Refining a nanobody against a glucosamine-6-phosphate isomerase family protein

The target is a glucosamine/galactosamine-6-phosphate isomerase domain-containing protein from Bacteroidota, possibly one domain of a longer chain. The modelled binding site spans a helix rich in charged residues, nearby strands and adjoining loops.

Target sequence: METNNQKNLNPMKITYFDDSSKMSAFASLMVLNELRKKQYLLIAAATGGSPEGLYQMLEKRYQFDPELFEKLRVLKLDEWGGIPMSDPGSCHSYLNEKVLKPLHVSSDRYLAFDSAAPDPAEECRRIQEEIDHTGPIDCCILGLGKNGHIGFNEPASILQSDCHVAKLSAETIDHPLVQAMSQTPSFGMTVGMKGIMQSKKILLLITGSGKQEAIKKLMEKEISTQLPASFLWLHGDVECLIDKTSC

Starting nanobody: QVQLQESGGGLVQAGGSLRLSCTTSGFTISRYILSWFRQAPGEEREFVGAIRRSEGRTDYADSVKGRFTISRDNAKNTFYLQMNSLKTEDTAVYYCAKMAFYPPYYDESSVTYWGQGTQVTVSS

A model of the two together, with the target as the first chain:
Amino acid sequence: METNNQKNLNPMKITYFDDSSKMSAFASLMVLNELRKKQYLLIAAATGGSPEGLYQMLEKRYQFDPELFEKLRVLKLDEWGGIPMSDPGSCHSYLNEKVLKPLHVSSDRYLAFDSAAPDPAEECRRIQEEIDHTGPIDCCILGLGKNGHIGFNEPASILQSDCHVAKLSAETIDHPLVQAMSQTPSFGMTVGMKGIMQSKKILLLITGSGKQEAIKKLMEKEISTQLPASFLWLHGDVECLIDKTSC
Amino acid sequence: QVQLQESGGGLVQAGGSLRLSCTTSGFTISRYILSWFRQAPGEEREFVGAIRRSEGRTDYADSVKGRFTISRDNAKNTFYLQMNSLKTEDTAVYYCAKMAFYPPYYDESSVTYWGQGTQVTVSS
């Protein structure tokens, strides 16, 4: 018996774009739509190349409609451990340059792991407590790691629900931001699988080189801790936006 | 282990001043919005004022604006409510509180941890 849509529905909505600029323009419209619905929107912001164009488009919109961003709240998705926050390779430095300053997000509206926390596990518990009280995340902005990680939720025999200290894979350490650092970090701090999966909307942005194998594995729809992004198939509102040049 | 404890309450004549302290443990006060609430007999707990994480920006209920001032000493993990020009309607149990990250409203639903309260009585 063939029933058309209901038995073949795919909860992850996949859209392909000719280039990263068109992908980013579409992603920005989705974020702006959510922001119009809820001015104190809580976004979880990834770093790296994938969301960069999105953040530039939001900056352009700020120039025309600054009041829309007046109450925007930003959660830093993850951070490298054991480096100063001022390190040019830190996730803080990236977000400060590309999001916080351009959108005028004051420190009161920014929730972030401290990269230099003397007790990283306690820092992760602090952030988790804040998410529990102020969340869920309204819009979670993610990139796809070359090995399928999201945030610093790396392939492993188990994945962790809460914010936690993460051991980083070789693929993750090969990140361009790490090349700006004085030393290679061996750990990070990340929003865990619970925070990501409880988000009301997830934007998975896929662009850049080296993503072909992760994309292929993701499209197999097999849920595995060895491919953390595969858990997104279980979420009810994922927009997977793909730059075709990464295929 | 988050704890907040008020002190400095007591009896004061109308027109007088009183300073409340909130001594905290189990968290770093500079990372949070901190607030004062009060509850008069037979009434609901109401917002008095808040101090934000950075630079000491403050917000007050209209009924106390200009008379009450919130400050903090991050080194002592303590924050304060200075109450001047007290009126009999300021009589209440005063509570300090740790707020959720950037709440949409300053009300009880945005409080993550409460102090135990201290009585302030303003006599005519």

Numbering runs sequentially along each chain rather than by an antibody scheme. All structures and binding effects here are computed, not measured, and may be mistaken.

At the start, the binder's CDR1 lies near target Arg126 and Glu130, and CDR2 meets the loop around target Asp108. CDR3 reaches from target Tyr40 to the helix. Each round makes one substitution in the working design, the best version so far.

1. What does Y102V do in CDR3, where the binder's Tyr102 rests against target Arg73, Asp108 and Arg109? Predicted binding is weaker, so Tyr102 stays. The variant cannot be placed reliably on the target, leaving no contacts to explain the loss.

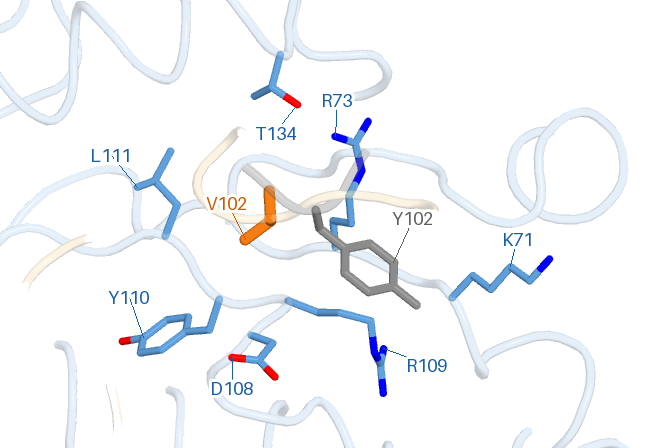
Y102V is shown near target Arg73, Asp108 and Arg109, with the old side chain gray, the new one orange and target residues blue. The close-ups each come from a single predicted structure, whose polar contacts are dashed; the text counts only contacts that most of the models share.

2. The binder's Ser54, in CDR2, only grazes target Ser107 and Asp108, so how does S54R fare? The variant is far less likely to bind, by the model, and is dropped. No dependable bound arrangement emerges. Arginine could in principle pair with aspartate, but it may be too bulky here.

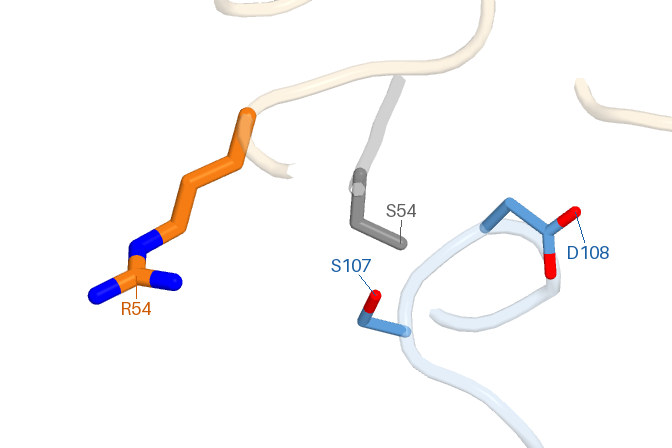
S54R is shown beside target Ser107 and Asp108.

3. What follows from P104E in CDR3, where the binder's Pro104 leans on target Tyr40? Predicted binding is stronger, and Glu104 enters the working design. It keeps the packing and adds a backbone hydrogen bond to Tyr40. Removing proline's ring frees the backbone, which may help, though glutamate's side chain could matter too.

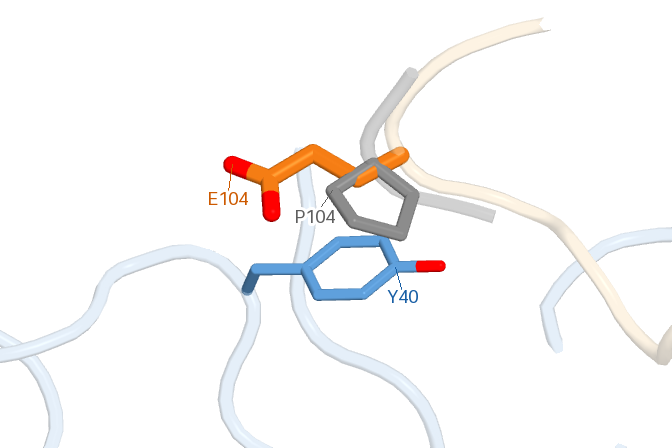
P104E is shown beside target Tyr40.

4. In CDR1, the binder's Arg31 forms salt bridges with target Asp114 and Glu123 while pressing against the like-charged Arg126. What happens with R31Y? By the model, the nanobody is more likely to bind, and Tyr31 is carried forward. Both salt bridges go, but packing against Arg126 remains. Replacing a repelling charge with an aromatic ring, a good partner for arginine, probably outweighs their loss.

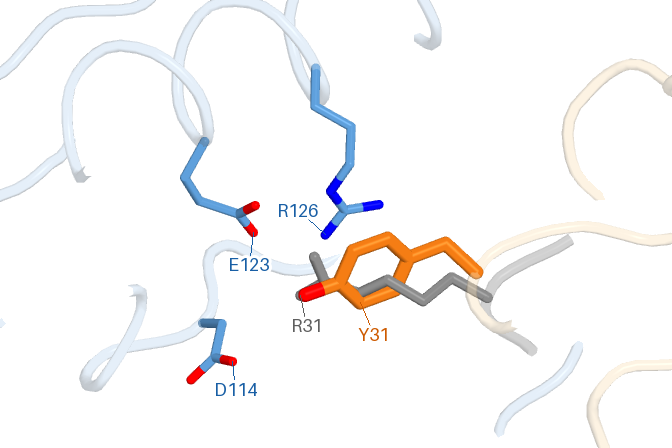
R31Y is shown with target Asp114, Glu123 and Arg126.

5. With the binder's Ser54 now making a backbone hydrogen bond to target Asp108, what does S54R do in this setting? Predicted binding is much weaker, and serine stays. Again there is no trustworthy placement, which suggests that the difficulty lies with arginine at this spot in either background.

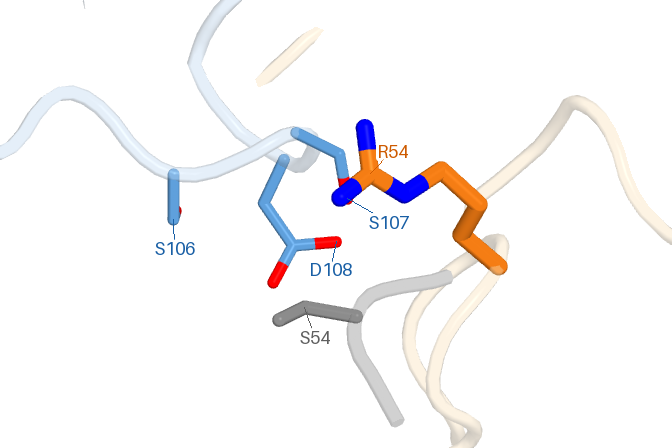
S54R, laid onto the earlier design's pose, is shown with target Ser106, Ser107 and Asp108.

6. The binder's Tyr31 lies against target Arg126, so what comes of removing its hydroxyl with Y31F? Predicted binding weakens, and the working design keeps tyrosine. Phe31 still touches Arg126, and the binder's Pro103 gains a backbone hydrogen bond to target Tyr40. These contacts do not explain the decline, though a polar tip may suit such charged surroundings better.

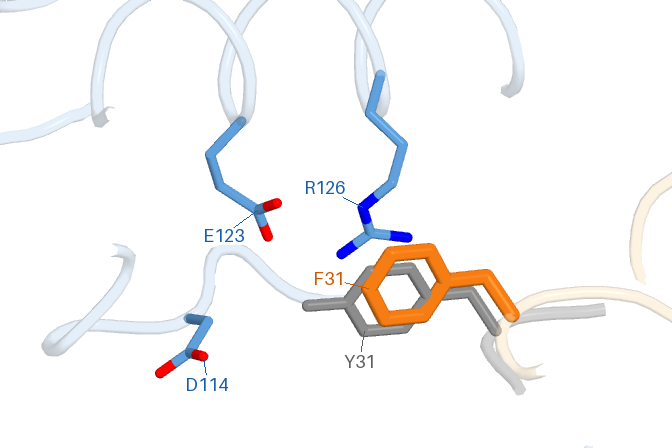
Y31F is shown with target Asp114, Glu123 and Arg126.

7. How does E104M fare, given that the binder's Glu104 has both packing and a backbone hydrogen bond with target Tyr40? The model makes this variant far less likely to bind, so Glu104 remains. Methionine keeps the packing but loses the bond. Since it also lacks proline's ring, backbone freedom alone seems not to explain round 3, and glutamate's charge or polarity probably contributes.

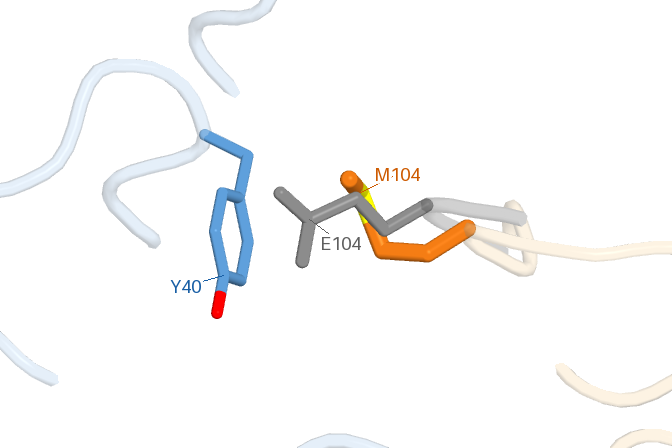
E104M is shown beside target Tyr40.

8. In CDR3, the binder's Phe101 nestles among target Arg73, Arg109, Tyr110, Leu111 and Thr134, with a backbone hydrogen bond to Glu130. What does F101N bring? Predicted binding is far weaker, and the substitution is discarded. The variant has no convincing placement, plausibly because a small polar amide cannot fill the space the ring occupies.

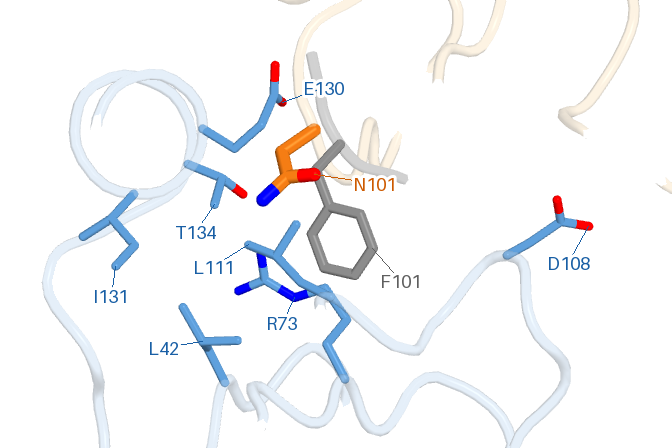
F101N, laid onto the earlier design's pose, is shown with target residues including Leu42, Arg73, Leu111 and Thr134.

9. What is the effect of Y32A in CDR1, where the binder's Tyr32 sits against target Arg126 and Glu130? The nanobody becomes much less likely to bind, by the model, so Tyr32 is retained. Alanine makes no consistent contact with the target and is presumably too short to reach the helix.

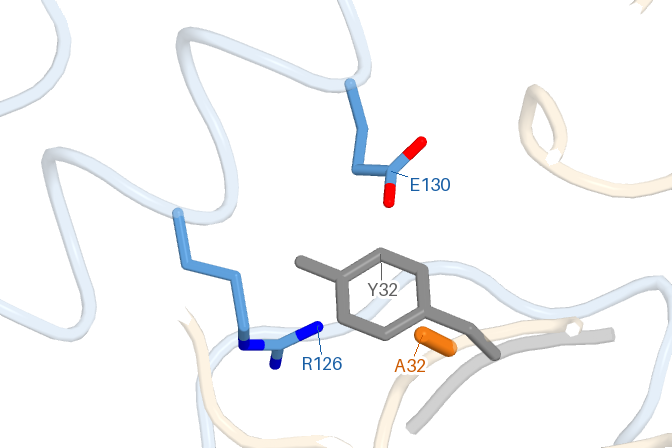
Y32A is shown with target Arg126 and Glu130.

10. The binder's Arg53, in CDR2, hydrogen-bonds to the backbone of target Ser107 and makes a backbone hydrogen bond to Asp108. Where does R53K lead? Predicted binding is about the same, and the working design keeps arginine. Lysine preserves both bonds, adds one to the backbone of target Tyr110 and lies against Ser107 and Asp108. Either long, positive side chain seems able to serve this loop.

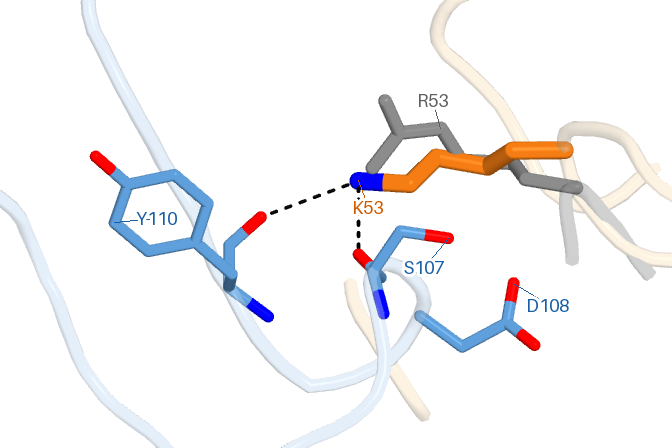
R53K is shown with target Ser107, Asp108 and Tyr110.

11. What about R53S, starting from those same bonds between the binder's Arg53 and target Ser107 and Asp108? Predicted binding is weaker, so Arg53 stays. Serine merely brushes Asp108, while the binder's Arg52 trades its packing against that residue for a salt bridge. The likely cost is reach, as serine no longer bonds to the target's backbone.

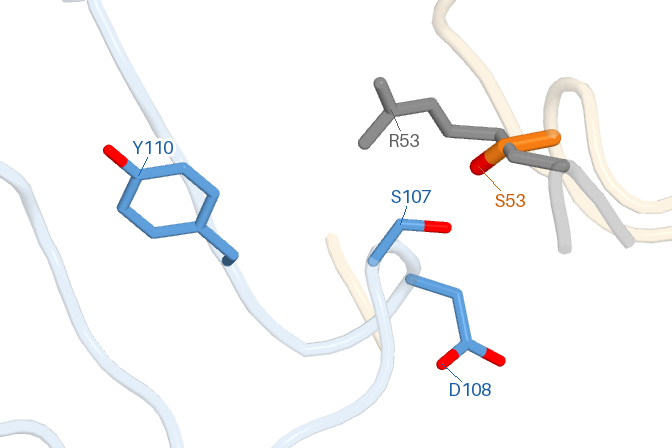
R53S is shown with target Ser107, Asp108 and Tyr110.

12. How does the design respond to F101S, which replaces the binder's ring lying among target Arg73, Arg109, Tyr110, Leu111 and Thr134? By the model it is far less likely to bind, and Phe101 is kept. As with asparagine, no reliable complex emerges, supporting the idea that this position needs nonpolar bulk.

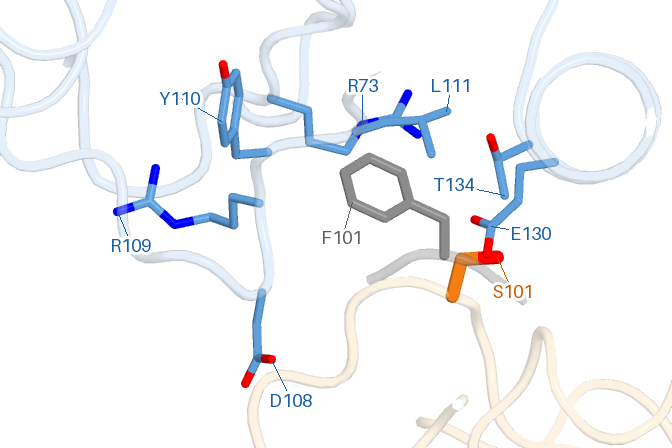
F101S is shown with target residues including Arg73, Arg109, Tyr110, Leu111 and Thr134.

13. The binder's Tyr102 now touches target Tyr40, Arg73, Asp108 and Arg109, with a backbone hydrogen bond to Tyr40. What does Y102A do? Predicted binding is stronger, and Ala102 joins the working design. It keeps that bond and the contacts with both arginines. Elsewhere, the binder's Tyr32 gains a hydrogen bond to target Arg126, and its Ile33 meets target Asp108. A smaller residue may let the loops settle more closely. Valine's branching might have prevented this in round 1, but that round also used a different working design.

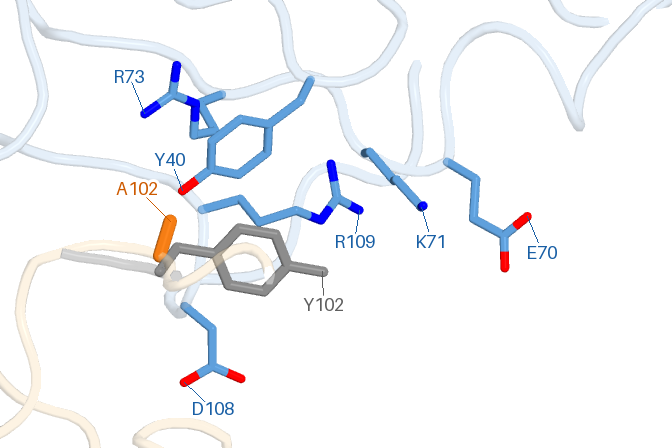
Y102A is shown with target residues including Tyr40, Arg73, Asp108 and Arg109.

14. In CDR2, the binder's Arg52 rests on target Asp108, so what results from R52N? The variant is less likely to bind, by the model, and is set aside. Asn52 still touches Asp108, and the binder's Arg57 gains a salt bridge to it. However, the binder's Ile33 loses that same partner, and its Tyr32 loses hydrogen bonds to target Arg126 and Glu130. Arg52 may therefore help hold CDR1 in position.

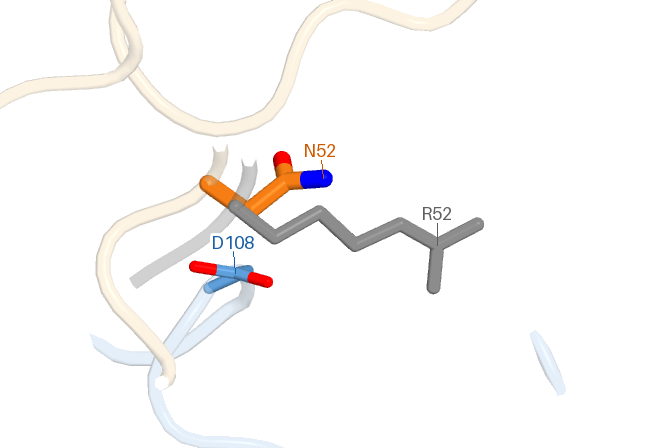
R52N is shown beside target Asp108.

The best design overall carries R31Y+Y102A+P104E. Its predicted binding is far stronger than that of the starting nanobody, although confidence in the modelled interface is only moderate.

Final sequence: QVQLQESGGGLVQAGGSLRLSCTTSGFTISYYILSWFRQAPGEEREFVGAIRRSEGRTDYADSVKGRFTISRDNAKNTFYLQMNSLKTEDTAVYYCAKMAFAPEYYDESSVTYWGQGTQVTVSS

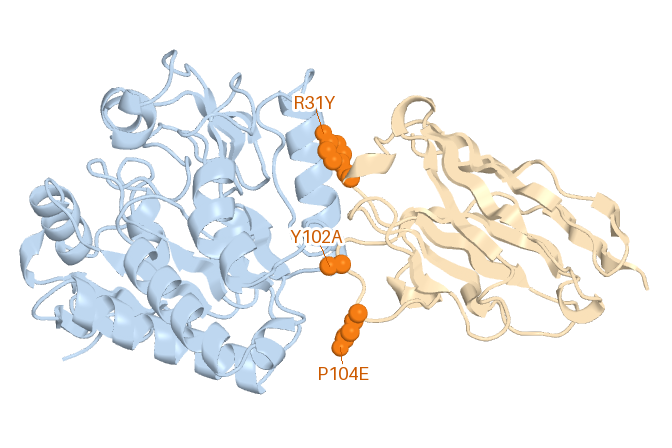
The final complex is shown with the target pale blue, the binder pale orange and the side chains of R31Y+Y102A+P104E as orange spheres.

Against this target, the predictions favor a large nonpolar ring at binder position 101, nestled by target Leu111, with a small alanine at 102 and glutamate at 104 beside target Tyr40. They favor tyrosines at binder positions 31 and 32, both against target Arg126. In the final model Tyr31 also hydrogen-bonds to target Asp114, which may explain its advantage over phenylalanine.

Along the target's Asp108 loop, the preferred binder residues are arginine at 52, arginine or lysine at 53 and serine at 54. The binder's Lys98, Thr112 and Tyr113 engage target Glu130, His133 and Glu129 respectively, though their importance is untested. The predictions argue most strongly against small polar residues at binder position 101, alanine at 32, arginine at 54 and methionine at 104.